The target was a cation transporter dimerization domain-containing protein from Bacillaceae.

Target sequence: YKDIIFANEGVKGLKDIRRRNYGNNEVIDVVILVDANLEITEAHDVASVVEKKMVEEQGVYEVHVHVEPKEA

Starting antibody Fv: VH: QVQLQQSGADLVRPGASVKLSCTASGFSISDNYLHWVKQRPEQGLEWIGRIFPRSGSTKYAPKFQDKATLTADTSSNTAYLQLSSLTSEDTAVYYCGRVNQSASWGQGTTLTVSS VL: DIVMTQSQKLMSTSVGDRVSITCKASQIVNDLLAWYQQKPGQSPKPLIYLASRRQTGVPDRFTGSGSGTDFTLTINNVQSDDLADYFCLQSYYSYYTFGAGTKLELK

Folding the sequences together gives this model.
Amino acid sequence: YKDIIFANEGVKGLKDIRRRNYGNNEVIDVVILVDANLEITEAHDVASVVEKKMVEEQGVYEVHVHVEPKEA
Amino acid sequence: QVQLQQSGADLVRPGASVKLSCTASGFSISDNYLHWVKQRPEQGLEWIGRIFPRSGSTKYAPKFQDKATLTADTSSNTAYLQLSSLTSEDTAVYYCGRVNQSASWGQGTTLTVSS
Amino acid sequence: DIVMTQSQKLMSTSVGDRVSITCKASQIVNDLLAWYQQKPGQSPKPLIYLASRRQTGVPDRFTGSGSGTDFTLTINNVQSDDLADYFCLQSYYSYYTFGAGTKLELK
């Protein structure tokens, strides 16, 4: 997963990644670190791009990307 | 198939402004950070700044905050670098590009500021 | 401001040698470090991203190593085609920073 997550340049770190199963469906939760100075809409767009790419390339049911600021 | 095509060489007078362009093909600029880099003759690479075209968000190196303005037009898939109050110190090749896994760089635009 | 220091400005070598080019960050950049090759009159060519991952089409005789602050680009079995300038770039902070470059020349 690291290559896919870090392919988005806005991702500056990976804090956590968790896999959960709900029946036959796999849900992945990811906590990414972004620059603390990003505008909130840009941070949301980074998360959306990561979610889209993980679903498309890994074929999992659902990915939730949570965004936190990296420490300066 | 990925390409960044930059505008042609330009010769300008001191004090003028210039706008350099960088058009992408093979990918959409909307979801990519686009970077601009300056290289004076026989010198190293200087990072000018970057734009995230979807939001229009920009960051500049402190040296370029009053010199450079980055813009983008997602409908034409083109990023722009505007340089103001030109001096001989602005004579350089300017590159646009992407960093990290998808790294790709344009061919460069030679800007000459003649006194 | 973060400074990227390439301590060797010029390195002379011979075909077949192994060369190590270093880059030191003044602050931690984790593994968000890239290496570029630039030949005279050409655009920078990406070689390495994420400290150690080769870009597509880059020969495996180019290897990147290190994390945190200390990074190395190693060229094994140097070829005459490897005559170029080599730059590191950090992409961890809001302002990206290049190293000043290391020129590799052949004897």

Every structure and outcome described here was computed, and none was measured.

The first candidate was H:S57N+L:D31R (H: and L: mark the antibody's heavy and light chains, target residues have no prefix, and each chain is numbered sequentially). H:S57 had hydrogen-bonded to E42, and L:D31 had formed a salt bridge with K2. As a result of the pair, predicted affinity was lost, and the starting design remained the current lead. The variant could not be placed reliably on the target, though arginine would plausibly repel the lysine that aspartate had attracted.

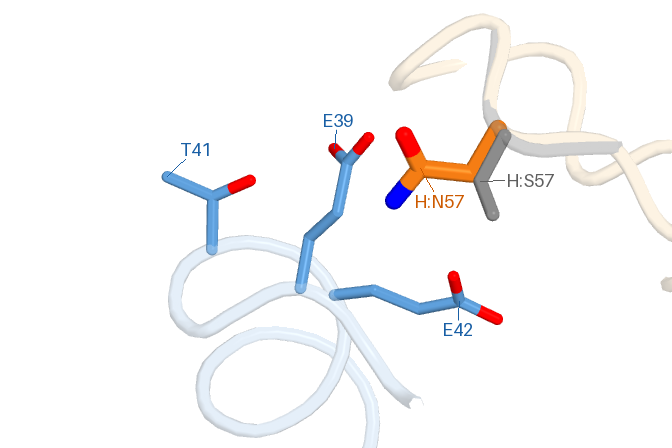
H:S57N laid onto the earlier design's pose, with the old side chain gray, the new one orange and target residues E39, T41 and E42 blue. In every panel, a dashed line is a polar contact in that particular model; the description keeps to bonds found in a majority of the models.

H:N32Y+L:S94D changed an asparagine with no consistent target contact and a serine that hydrogen-bonded to D35. The predicted effect on affinity was beneficial, and this became the current lead. H:Y32 only grazed A7 and K53, while L:D94 rested against D35 with a backbone hydrogen bond. Nearby, H:D31 traded contact with V49 for a salt bridge to K53. The benefit may have been partly indirect, and neither mutation could be credited alone.

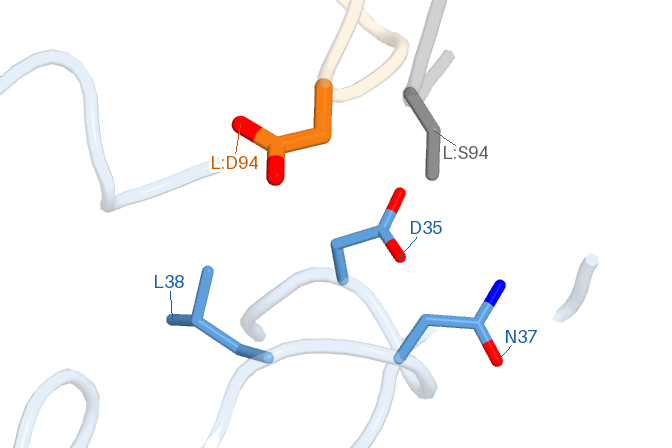
L:S94D beside target residues D35, N37 and L38.

H:Y33Q+L:Y92N replaced two tyrosines. H:Y33 had lain against E9 and G10 and hydrogen-bonded to E42; L:Y92 had touched K12 and K70 and bonded to the E71 backbone. Modelled against the target, the variant showed about the same affinity and was not kept. H:Q33 touched only E9, and L:N92 hydrogen-bonded to K70. That bond and new packing elsewhere may have offset the lost ring contacts.

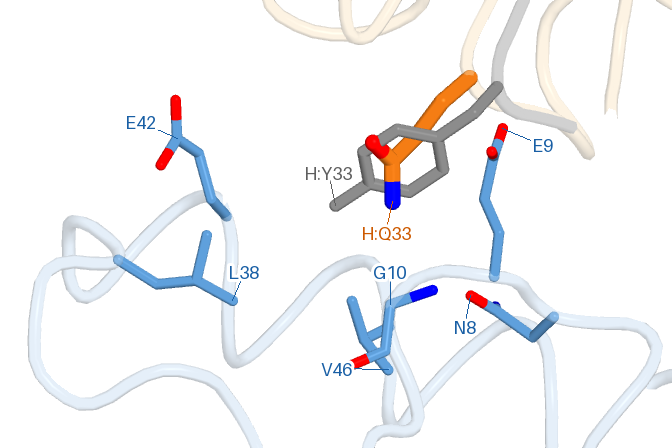
H:Y33Q with target residues including E9, G10 and E42.

In H:F52L+L:S91G, the original phenylalanine had covered E42, D45 and V46, and the serine had made a backbone hydrogen bond to K12. The pair was expected to weaken binding greatly, and no reliable bound structure emerged. Leucine may have covered the target helix less well, or glycine may have loosened CDR-L3.

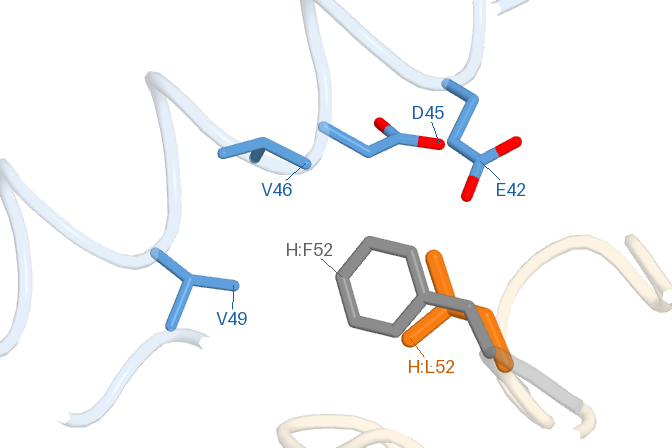
H:F52L laid onto the earlier design's pose, near target E42, D45, V46 and V49.

L:L32K altered a CDR-L1 leucine that leaned on K12. With this mutation, predicted affinity was lost. The lysine still touched K12 and bonded to the V11 backbone, but the salt bridge from L:D31 to K2 disappeared, as did the contacts of L:Y49 and H:Q101 with D3. An added positive charge probably sat poorly beside a target lysine.

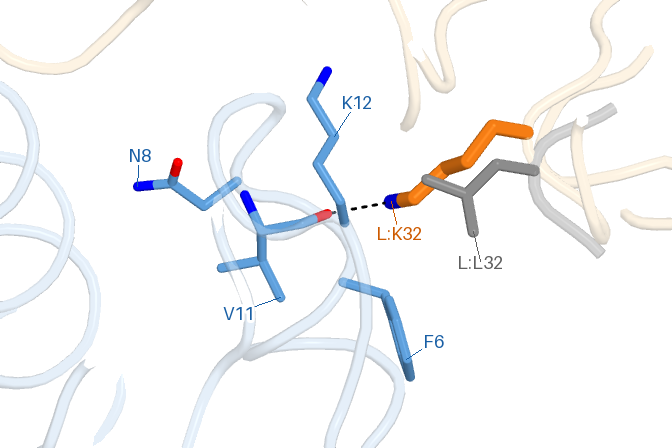
L:L32K among target residues F6, N8, V11 and K12.

H:R54M replaced a CDR-H2 arginine that lay on D45 and V49, close to the similarly charged K52. The computed effect on affinity was beneficial, making this the current lead. Methionine kept both packing contacts, and H:Y32 settled against A7. The position seemed to suit a long, neutral side chain that could cover the helix without repelling K52.

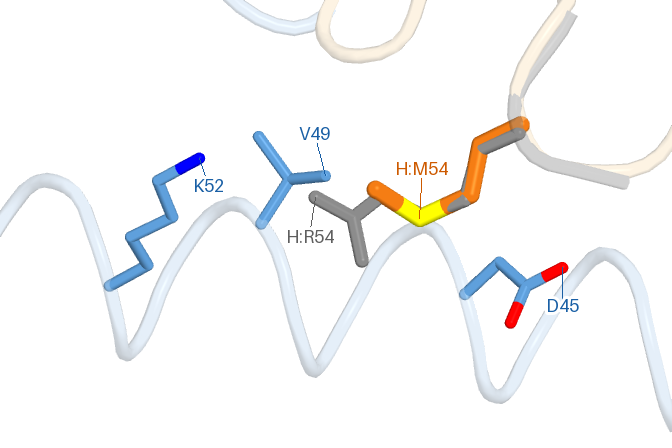
H:R54M beside target D45, V49 and K52.

H:Y33L changed the CDR-H1 tyrosine, which now touched N8, E9 and G10 and hydrogen-bonded to E42. Against the target, this variant showed a large predicted loss in affinity. Leucine reached only E9, and the neighbouring H:D31 and H:Y32 lost contacts too. Hydrophobic bulk alone apparently could not replace the ring and its hydroxyl.

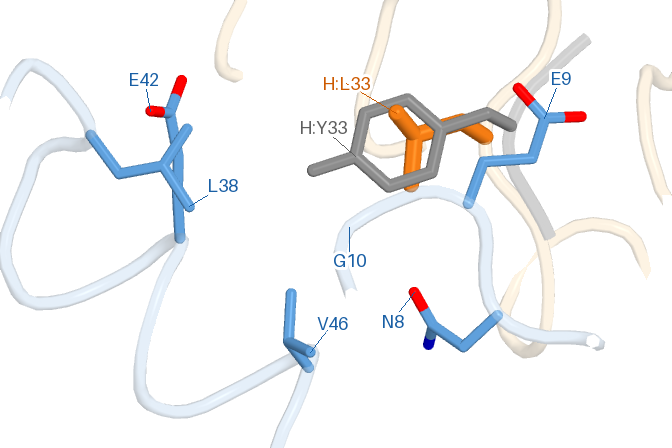
H:Y33L with target residues including N8, E9, G10 and E42.

Next came H:D31N+L:Y49H. H:D31 had formed salt bridges with K52 and K53 and a backbone hydrogen bond to N8, while the framework residue L:Y49 had lain against D3 and hydrogen-bonded to it. The combination was expected to weaken binding sharply. H:N31 merely brushed N8 and V49, and L:H49 scarcely reached D3. Removing the charge opposite the lysines was a likely cause, though the shorter light-chain side chain could also have contributed.

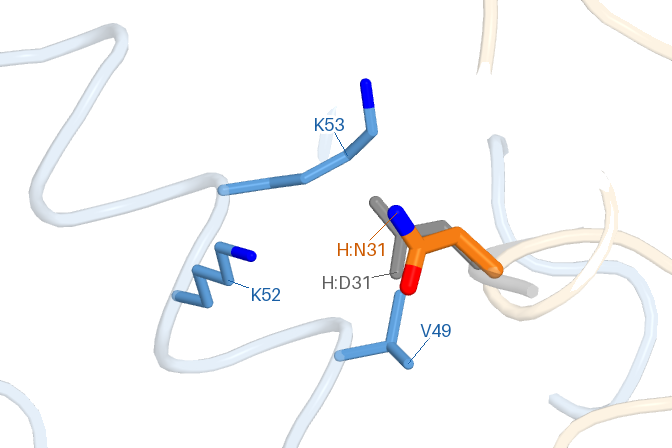
H:D31N facing target V49, K52 and K53.

H:Y33S+L:L32W shrank the tyrosine that spanned N8, E9, G10 and E42 and enlarged the leucine on K12. As a result, much predicted affinity was lost. Serine held only E9, with a hydrogen bond, whereas tryptophan spread over F6, K12 and G13 and bonded to the V11 backbone. H:D31 and H:Y32 lost the same contacts as with H:Y33L, suggesting that the added light-chain packing could not make up for a disturbed CDR-H1.

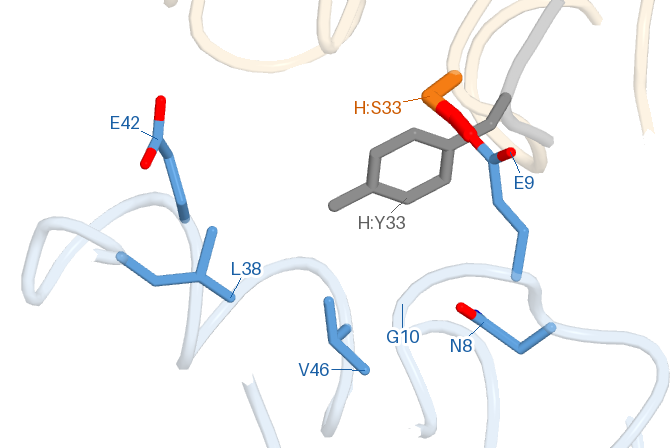
H:Y33S with target residues including N8, E9, G10 and E42.

H:V99T+H:S102Y lay in CDR-H3, where the valine had met E9 through packing and a backbone hydrogen bond, and the serine had no steady partner. The expected effect on affinity was beneficial, and the candidate became the current lead. Threonine, shaped like valine but bearing a hydroxyl, preserved those contacts and added a hydrogen bond to E9. Tyrosine reached A7 and hydrogen-bonded to E57. Either addition, or both, could have produced the gain.

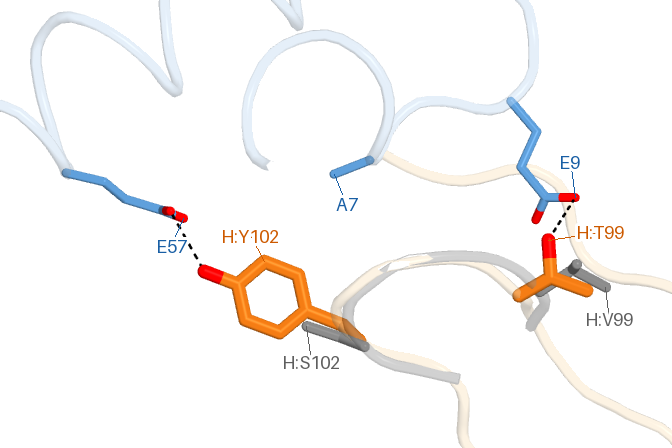
H:V99T+H:S102Y beside target A7, E9 and E57.

H:Y33H put a smaller ring in place of the tyrosine that lay on E9 and G10 and bonded to E42. Modelled against the target, the variant lost affinity. Histidine retained only E9, so aromatic character seemed insufficient without tyrosine's reach.

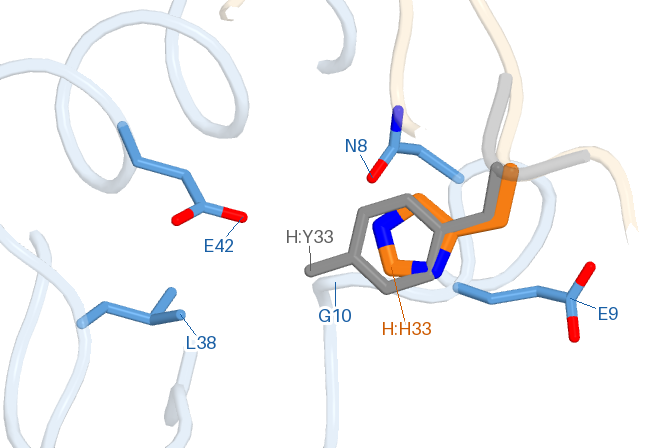
H:Y33H among target N8, E9, G10, L38 and E42.

H:D31Q neutralized the aspartate that paired with K52 and K53 and made a backbone hydrogen bond to N8. It was expected to weaken binding. Glutamine touched V49 and hydrogen-bonded to K53, but the salt bridges and the N8 bond were gone. Made alone, this mutation supported the inference that the negative charge mattered.

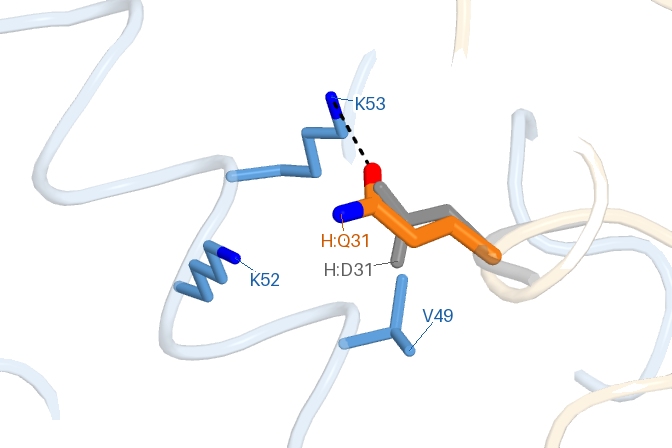
H:D31Q facing target V49, K52 and K53.

L:D94T replaced a CDR-L3 aspartate that pressed against D35 despite their shared charge. Predicted affinity was essentially neither gained nor lost, and the current lead stood. Threonine removed the charge conflict and hydrogen-bonded to D35 and N37, but L:Y92 lost its bond to the E71 backbone. These changes may have cancelled out.

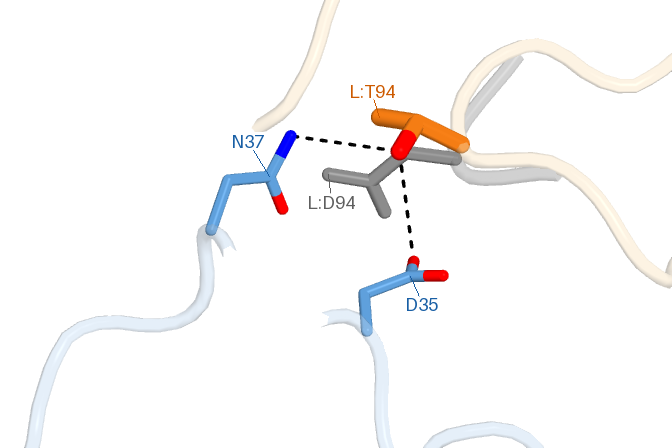
L:D94T beside target D35 and N37.

H:S55L enlarged a CDR-H2 serine nestled against E42 and D45. The predicted effect on affinity was strongly detrimental. Leucine kept both contacts and added T41, yet H:S57 no longer lay against E42 and H:D31 lost its bond to N8. A bulky, nonpolar group on this acidic patch may have displaced the surrounding loops.

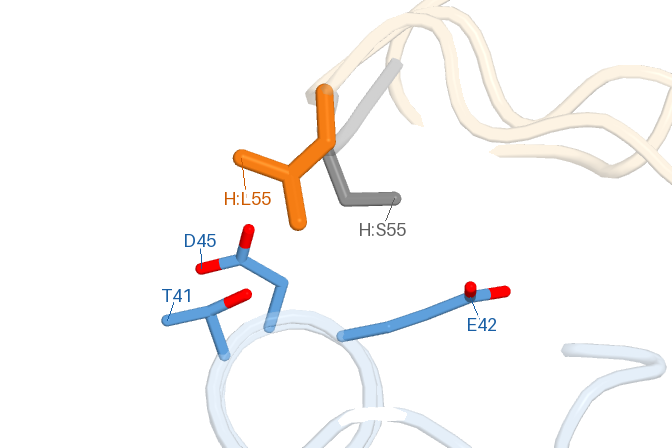
H:S55L beside target T41, E42 and D45.

H:Y32F+L:Y49K exchanged one tyrosine that rested on A7 and another that touched and hydrogen-bonded to D3. Against the target, the variant showed a large computed loss in affinity. H:F32 contacted K53 instead, and L:K49 formed a salt bridge with D3, while L:Y96 lost its bond to K12. The contacts did not clearly explain so large a loss or reveal which mutation was responsible.

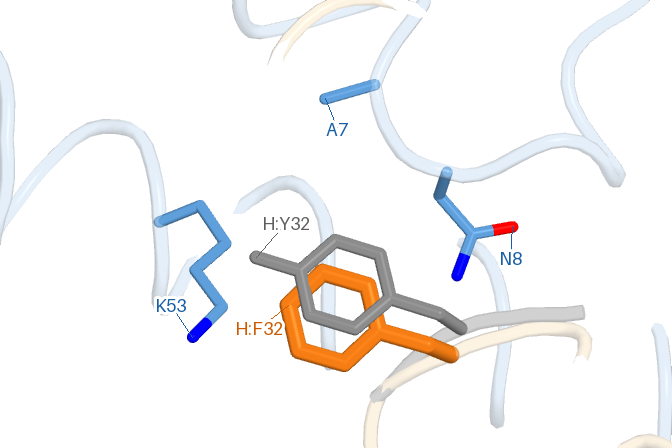
H:Y32F near target A7, N8 and K53.

In L:Y92R+L:D94E, the tyrosine had lain along K70 and bonded to the E71 backbone, and the aspartate had abutted D35. The pair was expected to weaken binding greatly. Arginine gave up the tyrosine's contacts and put positive charge near K70. Glutamate hydrogen-bonded to N37 but stayed close to D35, so CDR-L3 probably faced repulsion at both positions.

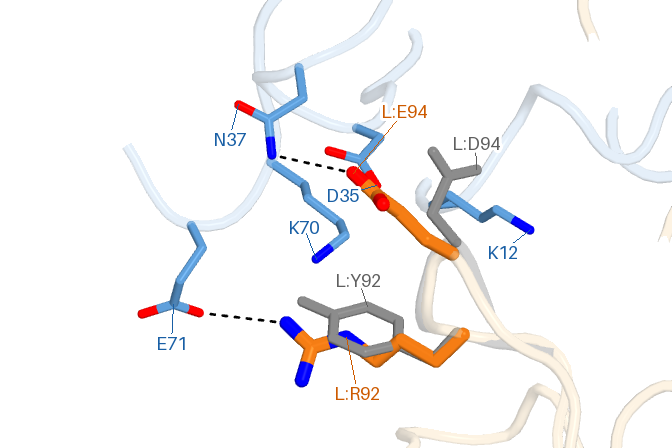
L:Y92R+L:D94E with target K12, D35, N37, K70 and E71.

H:R98N changed a CDR-H3 arginine that only skimmed E9. As a result of the mutation, predicted affinity was lost. Asparagine skimmed E9 as well, so direct contact did not explain the outcome. H:F52, H:S55 and L:Y96 each lost a contact, hinting that the arginine helped position the loops.

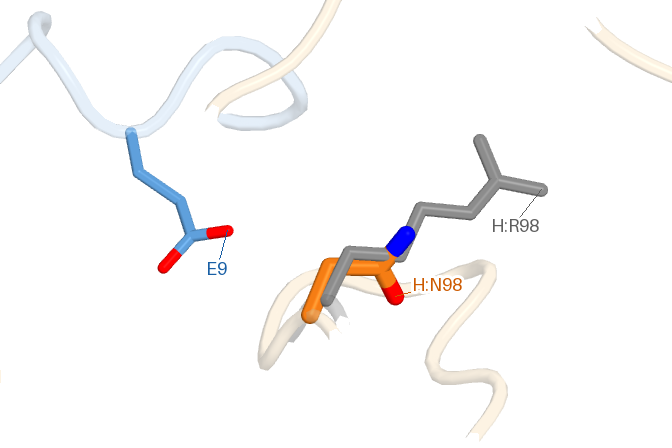
H:R98N near target E9.

The best design overall was the tenth candidate, which carried H:N32Y+H:R54M+H:V99T+H:S102Y+L:S94D. It was predicted to bind far better than the starting antibody, with a confidently modelled interface.

Final sequence: VH: QVQLQQSGADLVRPGASVKLSCTASGFSISDYYLHWVKQRPEQGLEWIGRIFPMSGSTKYAPKFQDKATLTADTSSNTAYLQLSSLTSEDTAVYYCGRTNQYASWGQGTTLTVSS VL: DIVMTQSQKLMSTSVGDRVSITCKASQIVNDLLAWYQQKPGQSPKPLIYLASRRQTGVPDRFTGSGSGTDFTLTINNVQSDDLADYFCLQSYYDYYTFGAGTKLELK

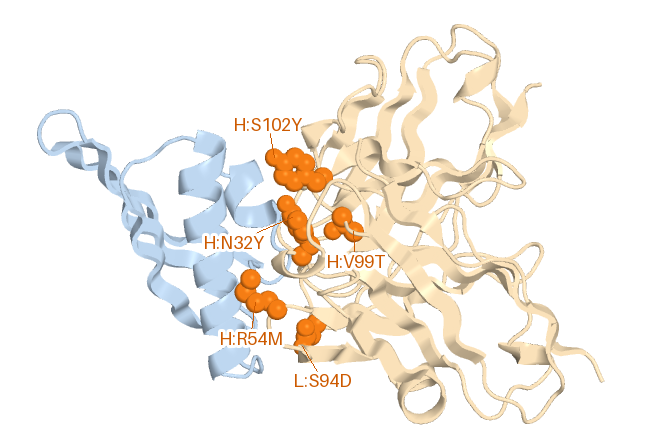
The final complex, with the target pale blue, the antibody pale orange and side chains that differ from the start as orange spheres.

The predictions favored a binder that surrounded the target's E9 and E42 with polar partners. H:H35, H:T99 and L:Y96 hydrogen-bonded to E9, H:R50 and H:S57 engaged E42, and H:Y33 spanned the two. Both single replacements of that tyrosine lowered predicted affinity, although glutamine was tolerated alongside L:Y92N. Along the neighbouring helix, the models preferred a negative H:D31 opposite K52 and K53, a neutral, flexible H:M54 on D45 and V49, and a small H:S55. They also favored keeping H:R98 despite its slight contact.

Evidence from paired mutations, and therefore less certain, supported aromatic side chains at H:F52 over the helix, H:Y32 and H:Y102 on A7, and L:Y49 on D3. Position L:94 accepted aspartate or threonine about equally. The predictions argued against bulk at H:55, a neutral amide at H:31, and positive charge near the target's lysines, most directly at H:54 and L:32 and probably at L:31 and L:92. A new hydrogen bond or salt bridge often brought no predicted gain when established contacts were lost along with it.